Researcher: The target is a host attachment protein from an unclassified Novosphingobium, possibly just one domain of it. The site takes in both ends of its chain and nearby strands, helices and loops. The binder is a 118-residue nanobody, numbered sequentially.

Target sequence: MLLPHAAVVVIVDGHGWSLLRNGGNETEPELHALPLPELVEHNHGSGGRHGSSSGGTSAHQMREDAHAAAVADWLNRQVAGHKLEHIVVIATPRTLGELRRHYTPAVERALVGELAKNLLGRQPQEVLQALRAPLQ

Starting nanobody: QVQLQESGGGLVQAGGSLRLSCAGSGRLSDLSAVAWFRQAPGKEREFVSSIFIRSGITVYRDSVKGRFTIARDNAANAVYLQMNSLKPEDTAVYYCAATGFTNFVDYWGQGTQVTVSS

Structure prediction before any mutation:
Amino acid sequence: MLLPHAAVVVIVDGHGWSLLRNGGNETEPELHALPLPELVEHNHGSGGRHGSSSGGTSAHQMREDAHAAAVADWLNRQVAGHKLEHIVVIATPRTLGELRRHYTPAVERALVGELAKNLLGRQPQEVLQALRAPLQ
Amino acid sequence: QVQLQESGGGLVQAGGSLRLSCAGSGRLSDLSAVAWFRQAPGKEREFVSSIFIRSGITVYRDSVKGRFTIARDNAANAVYLQMNSLKPEDTAVYYCAATGFTNFVDYWGQGTQVTVSS
């Protein structure tokens, strides 16, 4: 597996997230946990003018969508600010779908992979192993 | 499931050039990265160069910087390694490798011989 040095692995579910960074070289990756920044929550009481997550959606689903949007907004700012160059995203298919709706083109270019799994709470070594595991 | 095929190897005089190509059975957009490795007789396989498909960012082993260039060829759905100012120490079997975007599985080609004569 080729993983850029200093690449950030973002693990997201409906309620939380975590950040890891590859401190190893490209061919011998080593993942280490990063401190989590505060996410900026947005109040989306405007009636869905942007065409997302309005009307007919449960309050639970709206909170999950807002969480995914906040994570994507953070990624967008980090890549625009040249704080991140390469990103791996690990999330369930639904959360991946919501994240993708919010990415800038710069974040899309920074992606080196996406893994459709729920790995939040796993140790860095377990996450690395899951990234290396063949499809079953 | 992705099959990689190298081409462009051969015999060349020192100071000469060769271009290696790596073509896959799938689309480049299904890959995270493509890389070249090489293995000389009696030595361990070593990293030469890589390209991350979406970012276009390239990485080079120090000993080949300024002489080798990795790039994608979108028209041919391939990645190539342009090797200039070749030296006898560049003699090796060159392997194309790739990593999948959604599965992180590594795929390897069969290798192509590069021989640089004095």

Modeller: All the structures and binding outcomes here are computed; none is measured. At the start, the nanobody's CDR3 lies against the target's Met1 and the strand around Glu114. CDR2 reaches the target's His86 and Arg109, CDR1 meets its Val112, and framework phenylalanines cover its Glu26 and Thr27.

Researcher: Give me a call on the nanobody mutation Val105Ala: keep, cut, or indifferent?

Modeller: Keep; predicted binding improves, making this the current lead. In CDR3, Val105 only grazes the target's Leu135, and alanine has no lasting contact. Little is given up, but the contacts don't explain the gain.

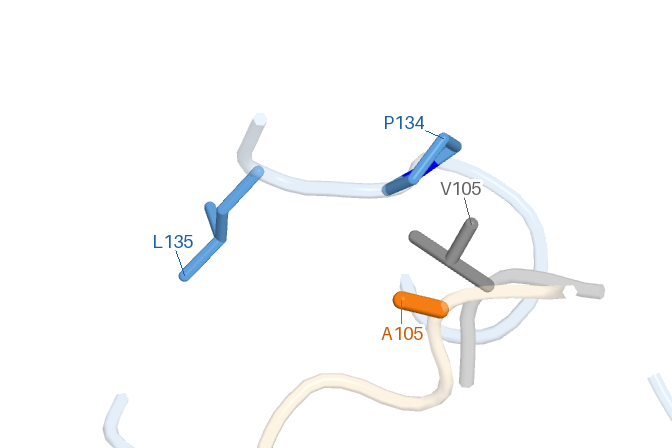
Val105Ala beside the target's Pro134 and Leu135, with the old side chain gray, the new one orange and target residues blue. The close-ups each come from a single predicted structure, whose polar contacts are dashed; the text goes by what most predictions agree on, which may be fewer bonds.

Researcher: Does Arg54Ile/Ile57Tyr/Thr99Asp make it a weaker binder?

Modeller: Yes, far weaker in the prediction, so the lead stays. In the lead, CDR2's Arg54 hydrogen-bonds to the target's Glu108 backbone and lies against Arg109, while Ile57 rests on its Glu85 and His86. CDR3's Thr99 touches the target's Met1 and bonds to its Leu2 backbone. The variant has no reliable pose, and any of the three mutations could be responsible.

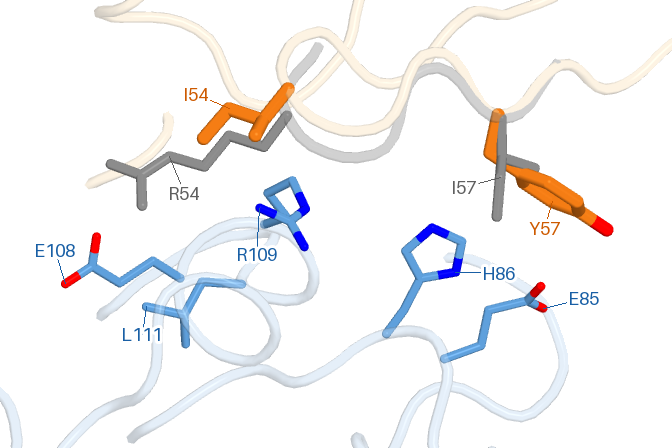
Arg54Ile and Ile57Tyr laid onto the earlier pose, near the target's Glu85, His86, Glu108 and Arg109.

Researcher: Would the Ile57Ser variant bind less well than the current lead?

Modeller: No, it is predicted to bind better, and it takes over. Serine just brushes the target's His86, where isoleucine leans on both Glu85 and His86. The nanobody's Arg54 picks up the target's Leu111, while its Phe52 leaves Glu26. A small polar residue may suit that polar patch better than a greasy branched one.

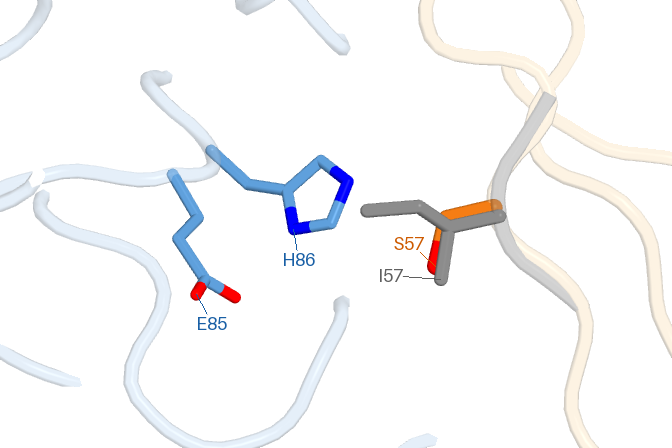
Ile57Ser next to the target's Glu85 and His86.

Researcher: If Arg54Lys/Ser55Asn/Thr102Tyr were made, would binding suffer?

Modeller: No, it is expected to hold steady, so the lead stands. Lys54 still lies on the target's Arg109 and Leu111 but lacks the bond to Glu108. Asn55 keeps serine's hydrogen bond to the target's His86, though its backbone bond with Arg109 becomes simple contact. In CDR3, Tyr102 skims the surface as threonine does. The nanobody's Phe52 gains contact with the target's Glu26 and Val112, perhaps offsetting the lost bonds.

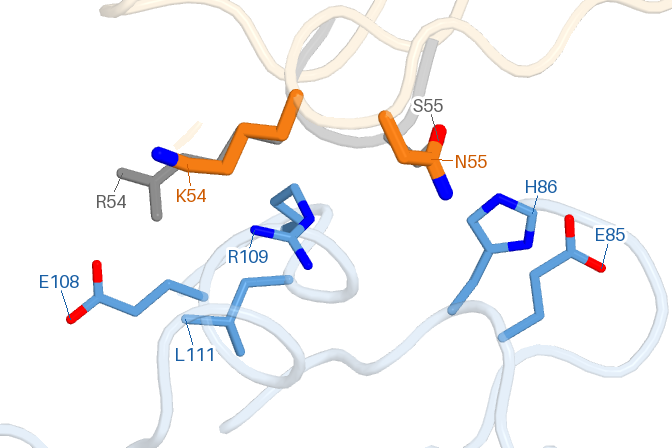
Arg54Lys and Ser55Asn near the target's His86, Glu108, Arg109 and Leu111.

Researcher: With Asn103Asp, is binding tightened or loosened?

Modeller: Greatly loosened, by the look of the prediction, and we drop it. CDR3's Asn103 sits against the target's Leu135, whereas the aspartate variant docks differently, with Asp103 on the target's Pro35. The two side chains are nearly the same shape, so the added negative charge or the lost hydrogen-bond donor is the likely cause.

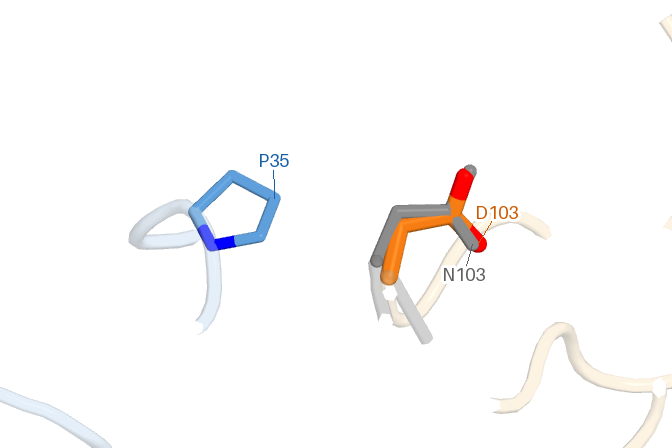
Asn103Asp by the target's Pro35, with the old binder laid onto the new pose.

Researcher: What's your call on Phe104Leu: keep, cut, or indifferent?

Modeller: Indifferent; computed binding is flat, and the lead keeps phenylalanine. This CDR3 residue fills a hydrophobic patch formed by the target's Met1, Val88, Gly113 and Leu131. Leucine reaches the same group, with Leu115 in place of Gly113, which suggests the patch doesn't need an aromatic ring.

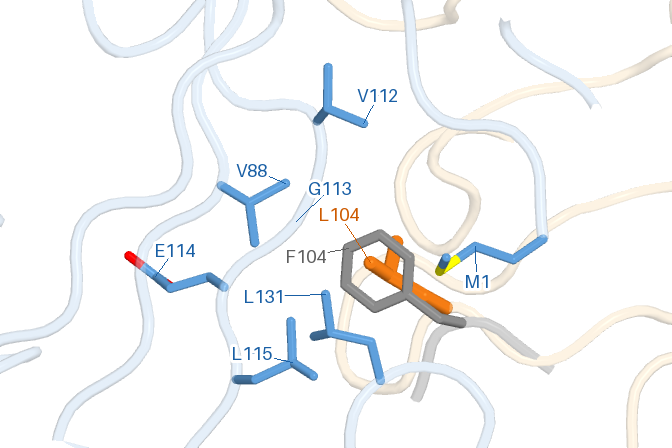
Phe104Leu among the target's Met1, Val88, Gly113, Leu115 and Leu131.

Researcher: Might Thr58Ile/Phe104Leu/Asp106Leu make it a weaker binder?

Modeller: Not weaker; predicted to be stronger, in fact, and it becomes the current lead. Position 58 in CDR2 makes no steady contact either way. Leu104 lies on the target's Met1 and Leu131, losing Val88 and Gly113 but adding backbone hydrogen bonds with Leu2 and Leu131. In CDR3, Asp106's bond to the target's Met1 backbone gives way to Leu106 nestling against Met1 and Leu2, and Ala105 now meets the target's Arg132.

Leucine plausibly suits those nonpolar neighbours better than aspartate. Phe104Leu alone is neutral, so the gain seems to need at least one of the other mutations, but neither is isolated.

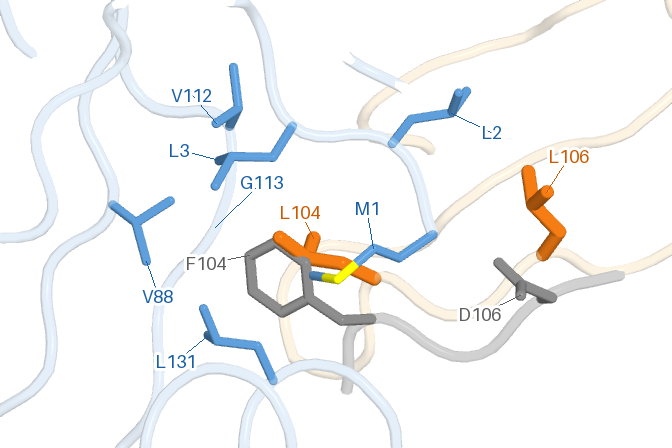
Phe104Leu and Asp106Leu near the target's Met1, Leu2, Val88 and Leu131.

Researcher: Would Ala35Phe/Ser57Asp/Leu104Arg bind less well than the current lead?

Modeller: Yes, far less well by prediction, so it is discarded. No dependable pose emerges. In the lead, CDR1's Ala35 grazes the target's Leu2, Ser57 grazes its His86, and Leu104 sits between its Met1 and Leu131. Arginine would bring charge into that greasy patch, aspartate could repel the target's Glu85, and phenylalanine might crowd Leu2. These possibilities can't be separated.

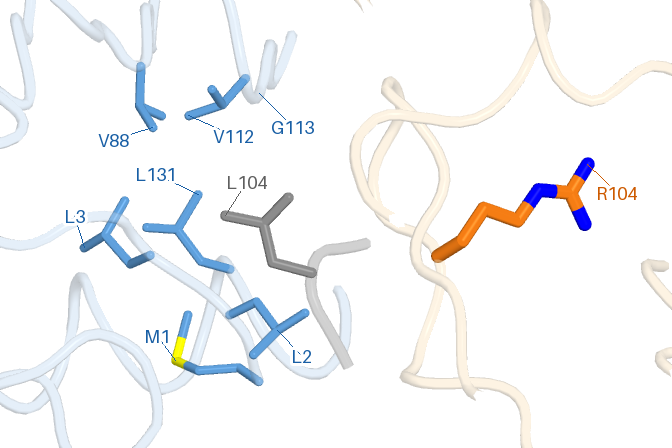
Leu104Arg laid onto the earlier pose, near the target's Met1, Leu2, Val88 and Leu131.

Researcher: If Phe52Val/Arg54Gln/Phe101His were made, would binding suffer?

Modeller: Yes, predicted binding suffers badly, and the lead is unchanged. In the lead, CDR2's Phe52 covers the target's Pro4 and Val112, and Arg54 holds its Glu108 and Arg109. CDR3's Phe101 rests on the target's Val112 and pairs backbones with its Glu114. The variant finds no convincing pose. Losing hydrophobic cover around Val112 could matter, but no single mutation can be blamed.

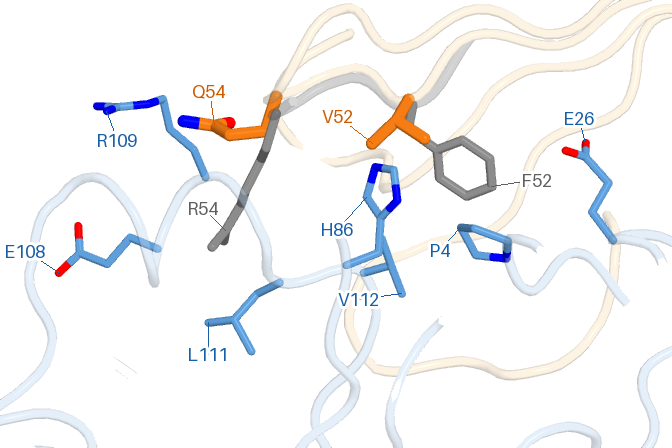
Phe52Val and Arg54Gln laid onto the earlier pose, near the target's Pro4, Glu108, Arg109 and Val112.

Researcher: With Phe52Tyr, is binding tightened or loosened?

Modeller: Seemingly neither, in the model, so phenylalanine stays. Tyrosine keeps the contact with the target's Pro4 and loses the one with Val112. There appears to be room for a hydroxyl, but no benefit from it.

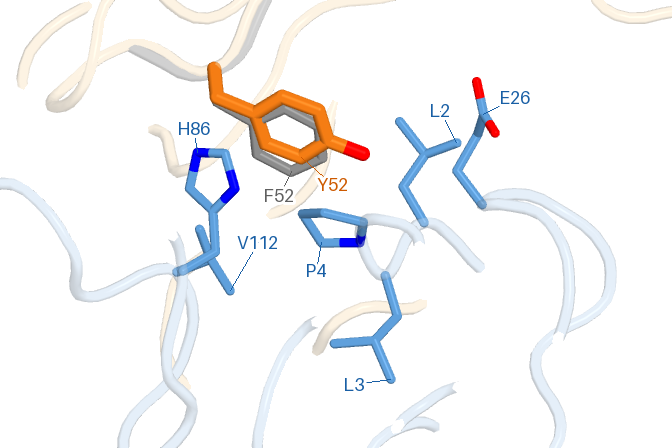
Phe52Tyr with the target's Pro4, Glu26, His86 and Val112.

Researcher: Give me a call on Ser57Thr/Phe101Ala/Ala105Asn: keep, cut, or indifferent?

Modeller: Cut; predicted binding worsens sharply, with no trustworthy pose. In the lead, Ser57 is at the fringe of the target's His86, Phe101 covers its Val112, and Ala105 touches its Arg132. Removing the Phe101 ring is a reasonable suspect, though the other two mutations add bulk where trimming has helped.

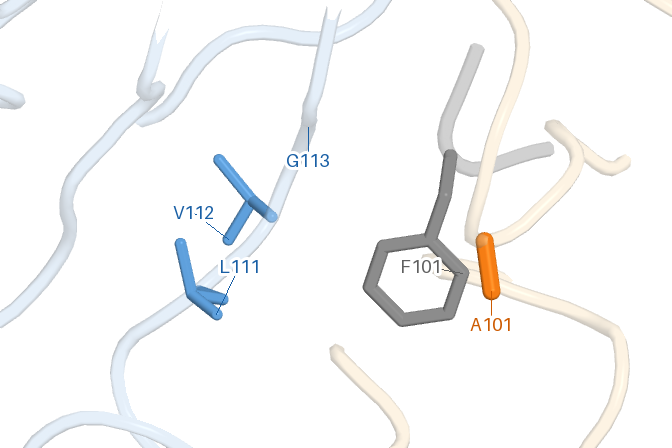
Phe101Ala laid onto the earlier pose, by the target's Leu111, Val112 and Gly113.

Researcher: Could you tell me whether Ser32Ile makes it a weaker binder?

Modeller: Yes, a much weaker predicted binder, so we leave it behind. CDR1's Ser32 hydrogen-bonds to the target's Val112 backbone, and with isoleucine the model can't settle on a pose. That side chain has no hydroxyl to make the bond and may be too bulky so near the target's main chain.

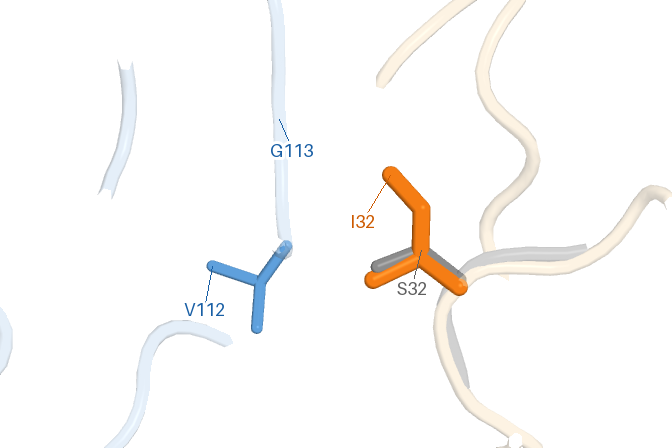
Ser32Ile laid onto the earlier pose, beside the target's Val112 and Gly113.

Researcher: Would the Leu106Met variant bind less well than the current lead?

Modeller: No, it is predicted to bind about as well, and leucine remains. Methionine lies against the same target residues, Met1 and Leu2. Leu104 loses its backbone bond with the target's Leu2 and Ala105 leaves its Arg132, but the nanobody's Ala33, Phe52 and Phe101 gain contacts. Either hydrophobic side chain seems to serve.

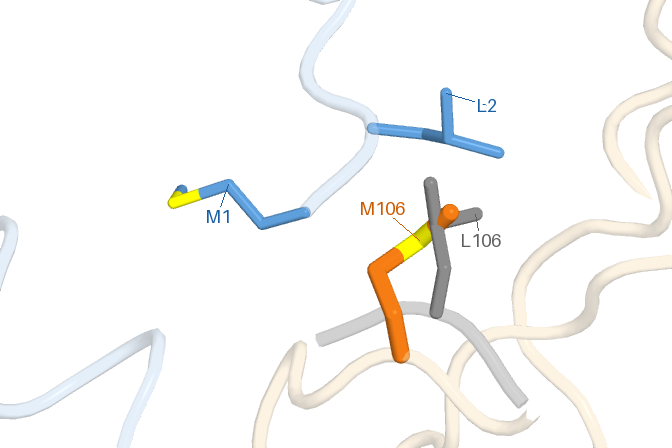
Leu106Met against the target's Met1 and Leu2.

Researcher: If Thr102Asn were made, would binding suffer?

Modeller: No, modelled binding holds steady, and the lead stands. Both residues only skim the target's Glu114 and Leu115, and asparagine gives up a faint contact with Leu131. Together with the earlier tyrosine, this suggests a permissive position.

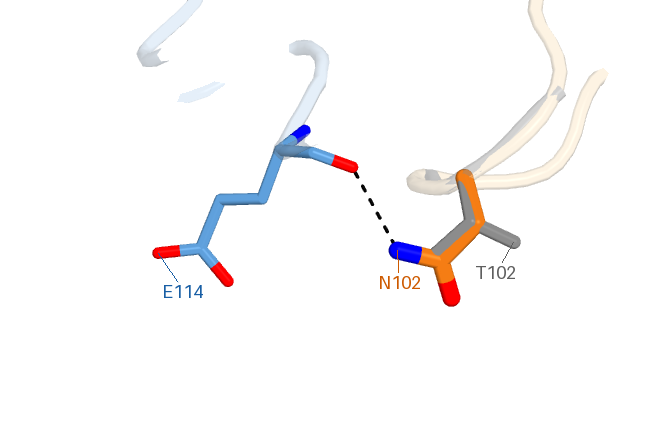
Thr102Asn near the target's Glu114.

Researcher: With Ser55Arg, is binding tightened or loosened?

Modeller: Loosened, according to the prediction, so serine stays. Ser55 hydrogen-bonds to the target's His86 and pairs backbones with its Arg109. Arginine makes neither bond and lies across the target's Glu85 and His86 instead. Ser57 takes up a bond to His86, apparently without compensating. Since the Asn55 variant keeps the His86 bond and holds level, a compact hydrogen-bonding residue probably fits best.

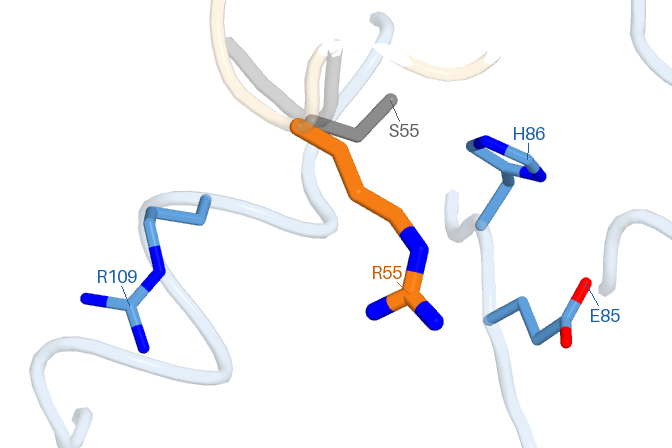
Ser55Arg with the target's Glu85, His86 and Arg109.

Researcher: And Gly100Ser: keep, cut, or indifferent?

Modeller: Indifferent; predicted binding is flat, so it isn't carried forward. At this CDR3 position, glycine and serine both make only glancing contact with the target's Val112, and the hydroxyl finds no partner on the target.

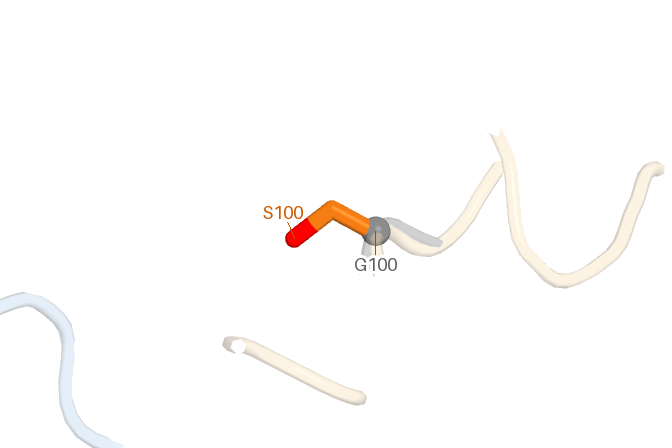
Gly100Ser, with no target residue close enough to be drawn.

Researcher: I was wondering whether Phe52Leu makes it a weaker binder.

Modeller: Not weaker, just equivalent in the prediction, so the lead holds. Leucine keeps the target's Pro4 and Val112 and adds His86, while the nanobody's framework Phe47 loses the target's Glu26. Given the tyrosine result, this spot seems to accept various sizeable, mostly nonpolar side chains.

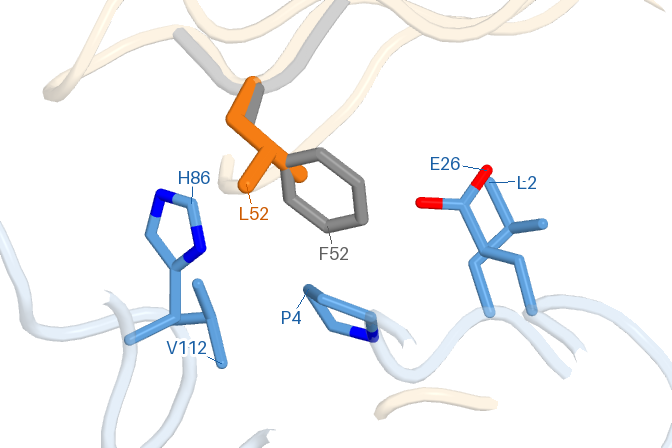
Phe52Leu among the target's Pro4, Glu26, His86 and Val112.

Researcher: Which design comes out best overall?

Modeller: The one carrying Ile57Ser/Thr58Ile/Phe104Leu/Val105Ala/Asp106Leu. It is predicted to bind far better than the starting nanobody, and its modelled interface is confident.

Final sequence: QVQLQESGGGLVQAGGSLRLSCAGSGRLSDLSAVAWFRQAPGKEREFVSSIFIRSGSIVYRDSVKGRFTIARDNAANAVYLQMNSLKPEDTAVYYCAATGFTNLALYWGQGTQVTVSS

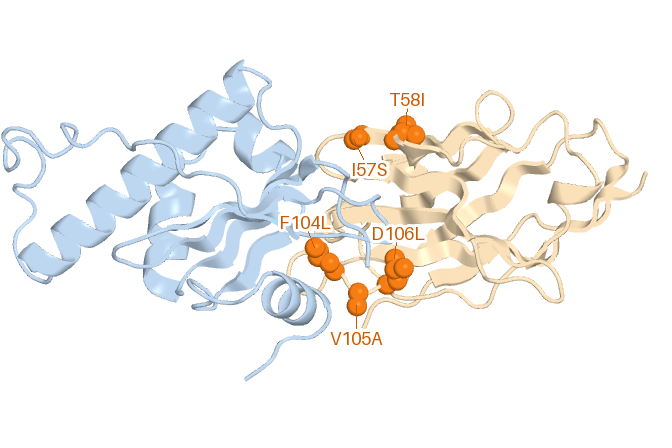
The final complex, with the target pale blue, the binder pale orange and side chains that differ from the start as orange spheres.

Researcher: So what does this target want from a binder?

Modeller: The predictions favor hydrophobic contact combined with hydrogen bonds to the target's backbone. Around the target's Met1, Leu2 and Leu131, that means leucine or phenylalanine at nanobody position 104 and leucine or methionine at 106. Over its Pro4, position 52 takes phenylalanine, tyrosine or leucine. Phe101, on the target's Val112, looks worth keeping, though it is never changed alone.

The favored polar anchors are Ser32 on the target's Val112 backbone, Ser55 on its His86 and Arg109, and Asn103, which in the final design bonds to its Arg132 backbone. Arg54 lies along the target's Arg109, and lysine appears tolerable there. The nanobody's Phe37, Phe47, Ser50 and Val59 surround the target's Glu26 and Thr27 but are untested.

Small residues are favored at 57 and 105, while 100 and 102 tolerate the changes tried. The clearest things to avoid are isoleucine at 32, arginine at 55 and aspartate at 103, each of which lowers predicted binding on its own.